The target was the transcription regulator PadR N-terminal domain-containing protein, possibly one domain of it: MNIQFKKGVLNLCVLVLLDQKDRYGYELVQKISDQILISEGSVYPLLRRLTKEGYFTTYLQESTEGPSRKYYKLTDLGRTYLQEQLNEWKSFTNGVNTLIEESVKDDGTTISK

The starting binder was a nanobody, numbered sequentially along its chain: QVQLVESGGGLVQAGGSLRLSCAASGRISSKYLLAWFRQAPGKEREFVAAVSWSGKTYYADSVKGRFTISRDNAKNTVFLQMNSLKPEDTAVYYCAAMNLGGPSLFGESEIYWGQGTQVTVSS

All structures and binding effects here were computed rather than measured, and they could be mistaken.

The first design carried Glu108Asp/Ser109Pro in the binder's CDR3, and the predicted call was far worse than the start. Neither original residue had a steady contact with the target, and the variant could not be placed reliably, so contacts did not explain the drop. The starting nanobody remained the best design so far.

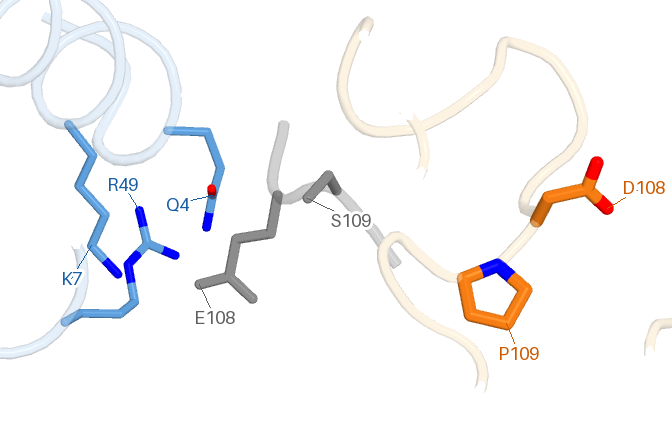
Glu108Asp/Ser109Pro is overlaid on the earlier pose near target Gln4, Lys7 and Arg49, with old side chains gray, new ones orange and target residues blue. Only one of the repeated predictions is pictured each time, with dashes for its possible hydrogen bonds; a bond that most other predictions lack is treated as absent in the text.

Gly101Arg/Leu105Pro, also in CDR3, rendered the binder less potent in the prediction. Gly101 had only grazed the target, whereas Leu105 had packed against target Glu88 and Trp89 and hydrogen-bonded to Glu88 through its backbone. No dependable pose emerged. Proline restricts the backbone and lacks an amide hydrogen, which may have disrupted that arrangement, although the arginine could also have been responsible.

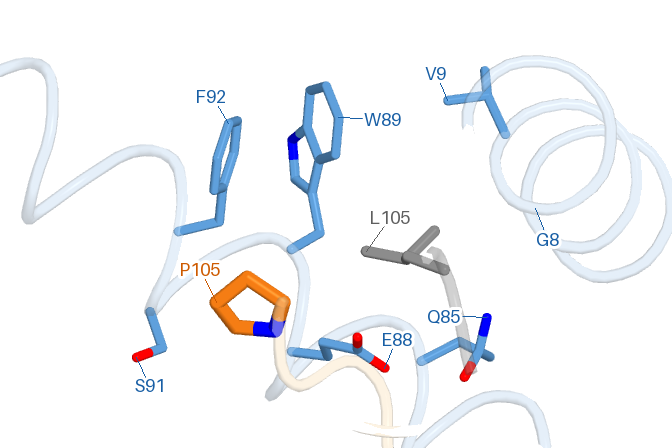
Leu105Pro is overlaid on the earlier pose near target Gln85, Glu88, Trp89 and Phe92.

As a result of Tyr58Phe/Glu108Asp/Ser109Pro, predicted affinity was gained, and all three substitutions were carried forward. In CDR2, Phe58 kept the tyrosine's packing against target Asp76, Leu77 and Thr80 but gave up its hydrogen bond to Thr80. The pose shifted: Asp108 formed a salt bridge with target Arg49, and Pro109 lay against target Tyr81. Binder Leu100 gained packing with target Tyr55 and a backbone hydrogen bond to Gln85, while binder Leu105 reached target Phe92.

The same CDR3 pair had fared badly without Tyr58Phe. Removing the hydroxyl may therefore have let the binder settle where that pair became useful, though Tyr58Phe was not tried alone.

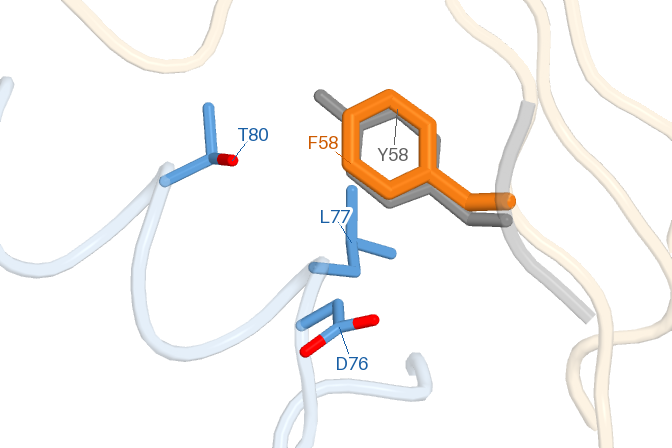
Tyr58Phe is shown with target Asp76, Leu77 and Thr80.

In the Leu100Ser variant, modelled binding was weaker than in the best design so far. This CDR3 leucine had rested against target Tyr55 and Tyr81, with its backbone bonded to Gln85, whereas serine merely brushed target Glu84. The binder's Asp108 salt bridge and Pro109 packing also disappeared. A small polar side chain was probably a poor replacement for a hydrocarbon covering aromatic rings.

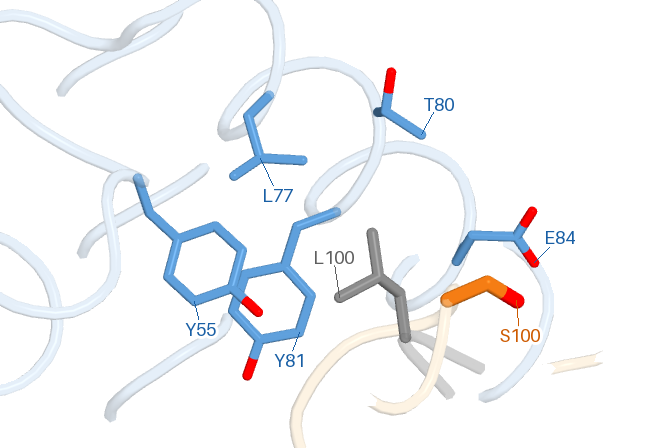
Leu100Ser is shown with target Tyr55, Leu77, Thr80, Tyr81 and Glu84.

For Leu100Ser/Ser104Asn, the computed call was worse. Binder Ser104 had made only glancing contact with target Gln85 and Glu88, and the variant had no trustworthy pose. The asparagine evidently did not make up for removing the leucine from the target's tyrosines.

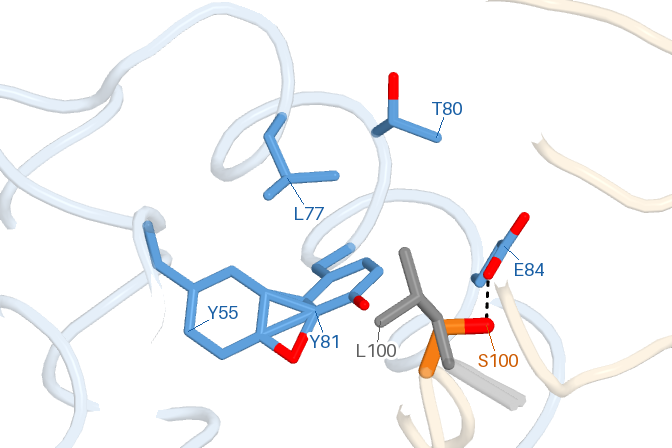
The Leu100Ser substitution of this pair is shown with target Tyr55, Tyr81 and Glu84.

Gly101Ile was predicted to render the binder less potent. Glycine had scarcely met target Glu84 and Glu88. Isoleucine packed against both, and binder Asp108 gained a salt bridge to target Lys7, so the added contacts did not account for the result. A branched hydrophobic group may have suited the acidic surface poorly, or the loop may have needed glycine's flexibility.

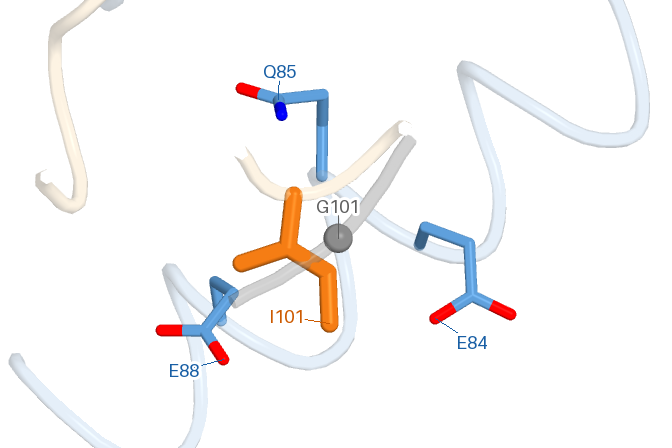
Gly101Ile is shown with target Glu84, Gln85 and Glu88.

With Ser52Ala/Pro103Gly, computed affinity rose, and this became the best design so far. Neither position, in CDR2 and CDR3 respectively, held a steady target contact before or after. Elsewhere, binder Phe106 gained packing against target Trp89, and binder Asp108 gained a hydrogen bond to target Asn11. The benefit appeared indirect, perhaps through a change in loop shape, and could not be assigned to either substitution.

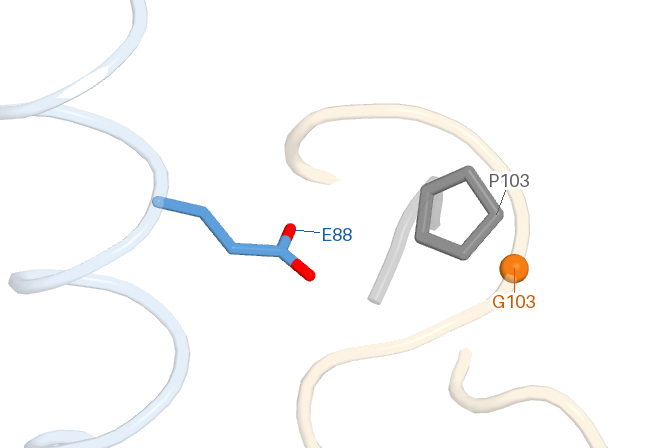
Pro103Gly is shown with target Glu88.

In the Gly101Asn/Leu105Val/Gly107Ser variant, the predicted bond with the target was weaker than in the best design so far. Asn101 leaned on target Glu84, but the shorter Val105 hardly reached Glu88, where leucine had packed against both Glu88 and Phe92. Ser107 lacked the backbone hydrogen bond that glycine had made to target Tyr81, and binder Leu100 lost its contacts with target Glu84 and Gln85. Any of these CDR3 substitutions could have contributed.

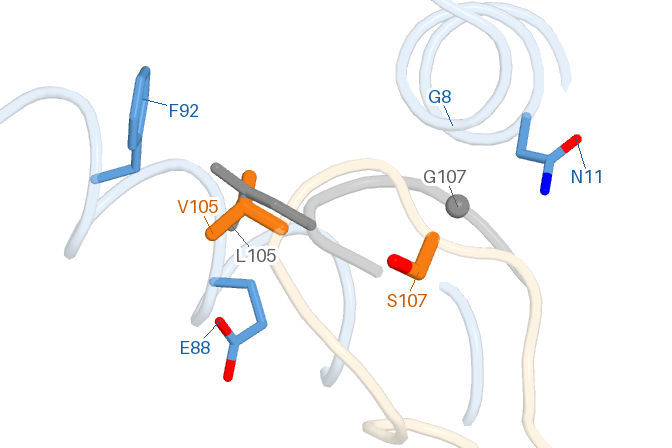
Leu105Val/Gly107Ser is shown with target Gly8, Asn11, Glu88 and Phe92.

Leu33Phe/Asp108Tyr/Pro109Met drew a predicted call of worse. In CDR1, Phe33 packed against target Leu77 and Thr80, where leucine had only skimmed Leu77. However, Tyr108 kept neither of the aspartate's links to target Arg49 and Asn11, and Met109 exchanged proline's packing against target Tyr81 for a faint contact with Glu53. The CDR3 losses, including a complementary charge, plausibly outweighed the added packing.

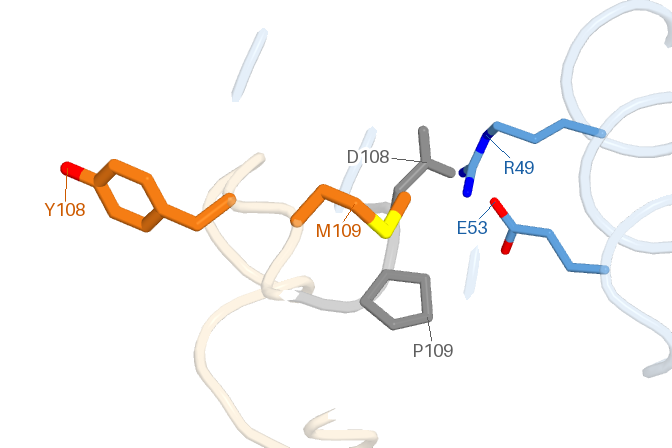
Asp108Tyr/Pro109Met is shown with target Arg49 and Glu53, with the old binder overlaid on the new pose.

Met98Phe/Leu105Phe left the binder less potent as modelled. CDR3 position 98 stayed in marginal contact with target Tyr55. Phe105 traded leucine's contacts with target Glu88 and Phe92 for Gly8, Leu12, Gln85 and Trp89, including a backbone hydrogen bond with Gly8. Meanwhile, binder Leu100 and Asp108 lost hydrogen bonds, and binder Phe106 came off target Trp89. The larger ring may have displaced its neighbours, but its effect was not separated from that of Met98Phe.

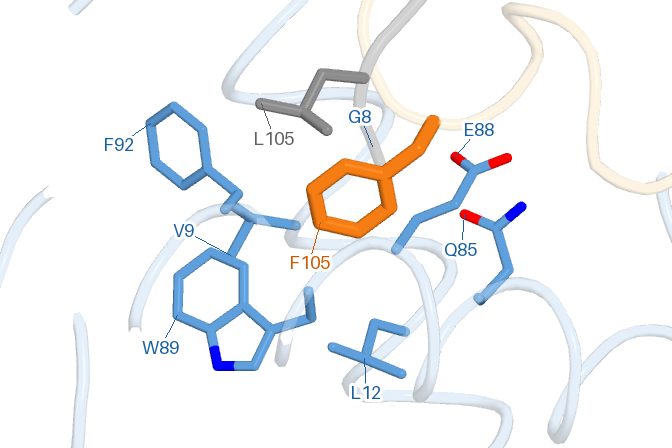
Leu105Phe is shown with target Gly8, Leu12, Gln85, Glu88, Trp89 and Phe92.

As a result of Ser54Asp, predicted affinity was essentially neither gained nor lost, and the substitution was not kept. Neither residue at this CDR2 position engaged the target steadily, consistent with the new charge mattering little. Binder Phe58 picked up packing against target Thr80, while binder Asp108 lost its hydrogen bond to target Asn11.

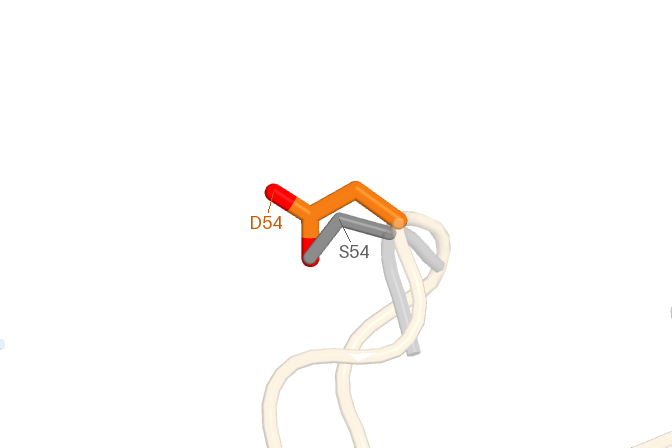
Ser54Asp is shown with no target residue near enough to draw.

The Phe106Met/Asp108Glu variant was expected to bind more weakly than the best design so far. Phe106 had sat against a largely nonpolar patch formed by target Gly8, Val9, Trp89 and Phe92, whereas methionine contacted target Lys6 instead. Glu108 preserved the salt bridge to target Arg49 but not the hydrogen bond to Asn11. Lost aromatic packing was a likely cause, although the longer acidic side chain might also have mattered.

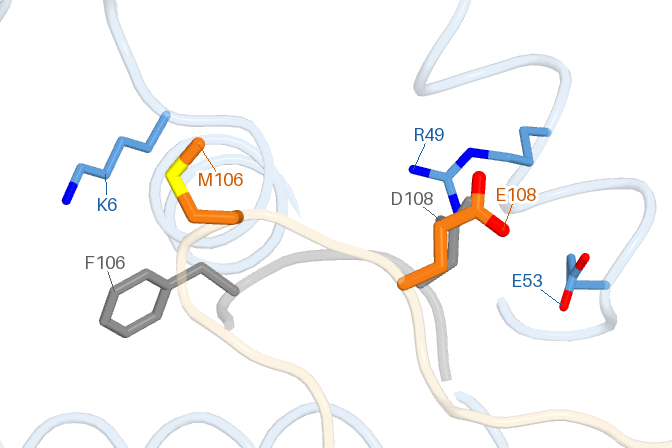
Phe106Met/Asp108Glu is shown with target Lys6, Arg49 and Glu53, with the old binder overlaid on the new pose.

For Gly102Asn/Gly107Val, the modelled call was worse. Position 102 remained at the fringe of target Glu88, while Val107 lost glycine's backbone hydrogen bond to target Tyr81 and found no steady partner. Binder Leu105 moved from target Phe92 to Gln85 and Trp89, and binder Leu100 and Phe106 both lost some packing. Replacing the glycines may have restricted backbone shapes that CDR3 relied on.

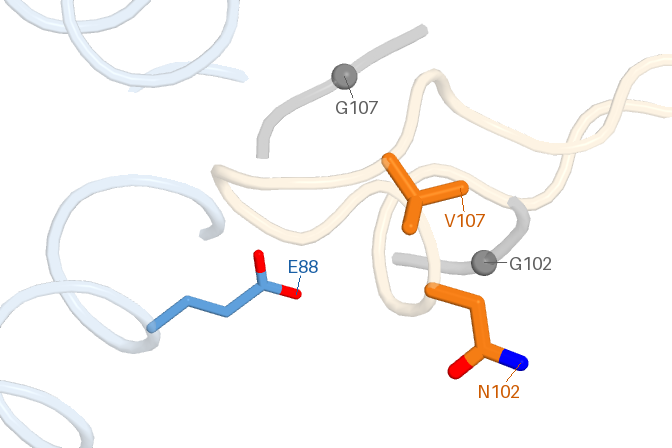
Gly102Asn/Gly107Val is shown with target Glu88, with the old binder overlaid on the new pose.

Leu100Phe/Leu105Asp/Phe106Val rendered the binder far less potent in the computation. Phe100 still covered target Tyr55 and Tyr81, but Asp105 and Val106 lost their predecessors' hold on the patch around target Phe92. The pose shifted, binder Asp108 and Pro109 lost their contacts, and binder Glu110 came close to the like-charged target Glu53. An acid near target Glu88 and a smaller hydrophobic residue at 106 probably both fitted poorly, though neither was tested alone.

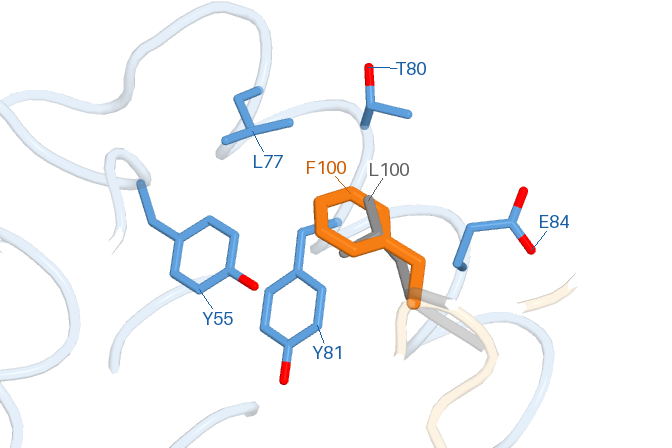
Leu100Phe is shown with target Tyr55, Leu77, Thr80, Tyr81 and Glu84.

As a result of Met98Thr, a large amount of predicted affinity was lost. Methionine had only lightly touched target Tyr55, and the variant could not be positioned with confidence, so direct contacts offered little explanation. Methionine may have supported the shape of CDR3 in a way that the short, branched threonine could not.

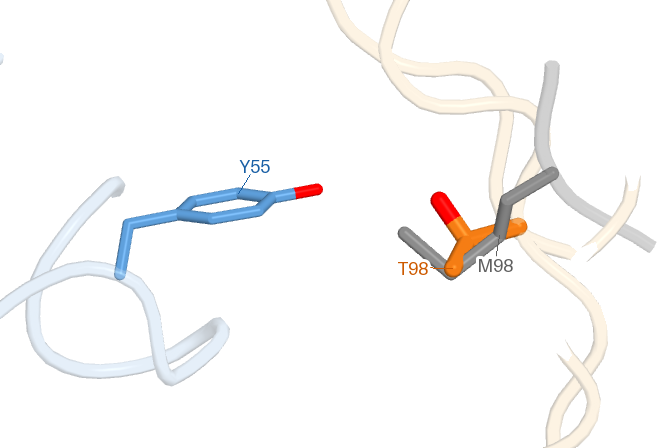
Met98Thr is shown with target Tyr55.

In the Leu33Glu/Gly101Leu variant, computed binding was far weaker than in the best design so far. Leu33 had grazed target Leu77, and Gly101 had grazed target Glu84 and Glu88. No reliable pose was obtained. A charge beside the nonpolar Leu77 could have been costly, and so could bulk at position 101, as Gly101Ile had suggested.

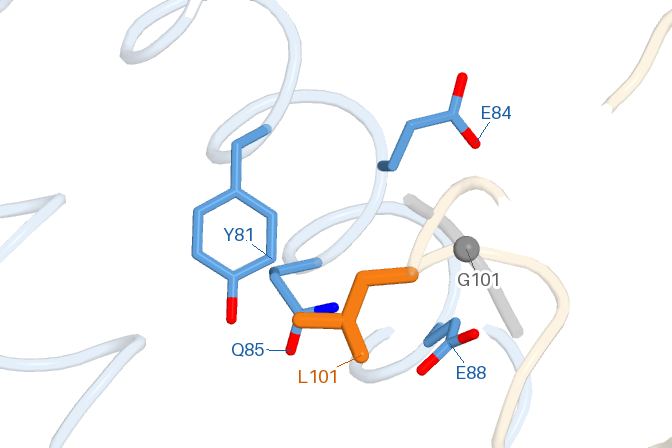
Gly101Leu is overlaid on the earlier pose near target Tyr81, Glu84, Gln85 and Glu88.

For Ile111Lys, the predicted call was better, and the substitution was kept. This CDR3 isoleucine had no steady target contact, whereas lysine formed a salt bridge with target Glu53. Its long, positively charged side chain likely helped by reaching that acid, even though binder Asp108 lost its hydrogen bond to target Asn11.

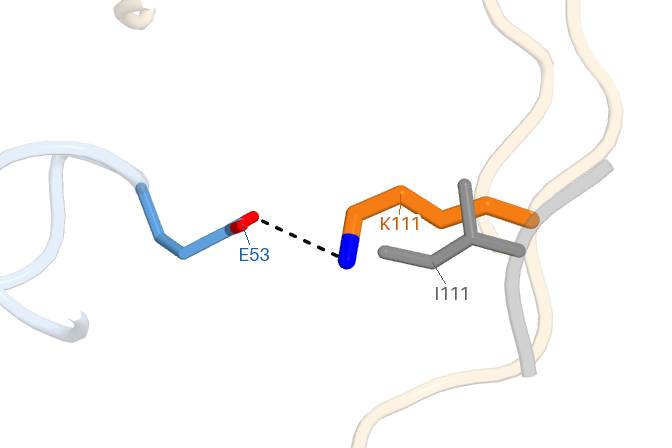
Ile111Lys is shown with target Glu53.

The best design overall carried Ser52Ala/Tyr58Phe/Pro103Gly/Glu108Asp/Ser109Pro/Ile111Lys. It was predicted to be far better than the start, with moderate confidence in the modelled interface.

Its sequence was: QVQLVESGGGLVQAGGSLRLSCAASGRISSKYLLAWFRQAPGKEREFVAAVAWSGKTFYADSVKGRFTISRDNAKNTVFLQMNSLKPEDTAVYYCAAMNLGGGSLFGDPEKYWGQGTQVTVSS

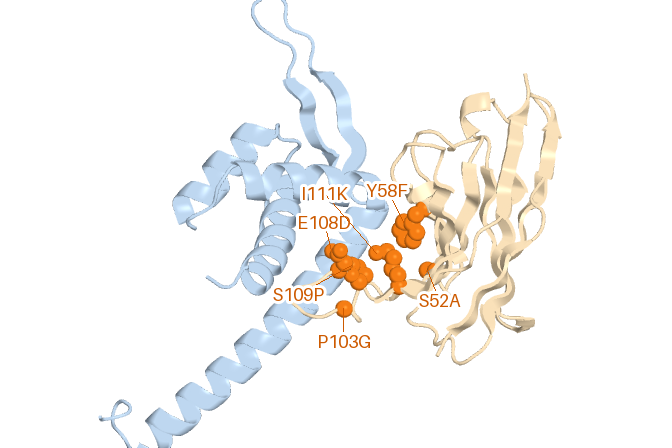
The whole final complex is shown with the target pale blue, the binder pale orange and side chains that differ from the start as orange spheres.

Against this target, the predictions favored a CDR3 that combined hydrophobic packing with complementary charges. The packing came from Leu100 against target Tyr55, Thr80, Tyr81 and Glu84, Leu105 against target Glu88 and Phe92, Phe106 against target Phe5 and Gly8, and Pro109 against target Tyr81. The preferred charges were an aspartate at 108 for target Arg49 and a lysine at 111 for target Glu53. Asp108 and Pro109 were favored only alongside Phe58, which lay against target Asp76 and Leu77. The unchanged framework followed the same pattern: Phe37 and Phe47 packed around target Glu53, while Glu44 and Glu46 paired with target Arg48 and Lys52.

The predictions also favored keeping Met98 and Gly101 and, on the weaker evidence of combined substitutions, Ala52 and the glycines at 102, 103 and 107. They disfavored designs that put a small polar residue at 100, replaced Leu105 or Phe106, removed the charge at 108, or added bulk at the loop's glycines, even when that bulk made new contacts.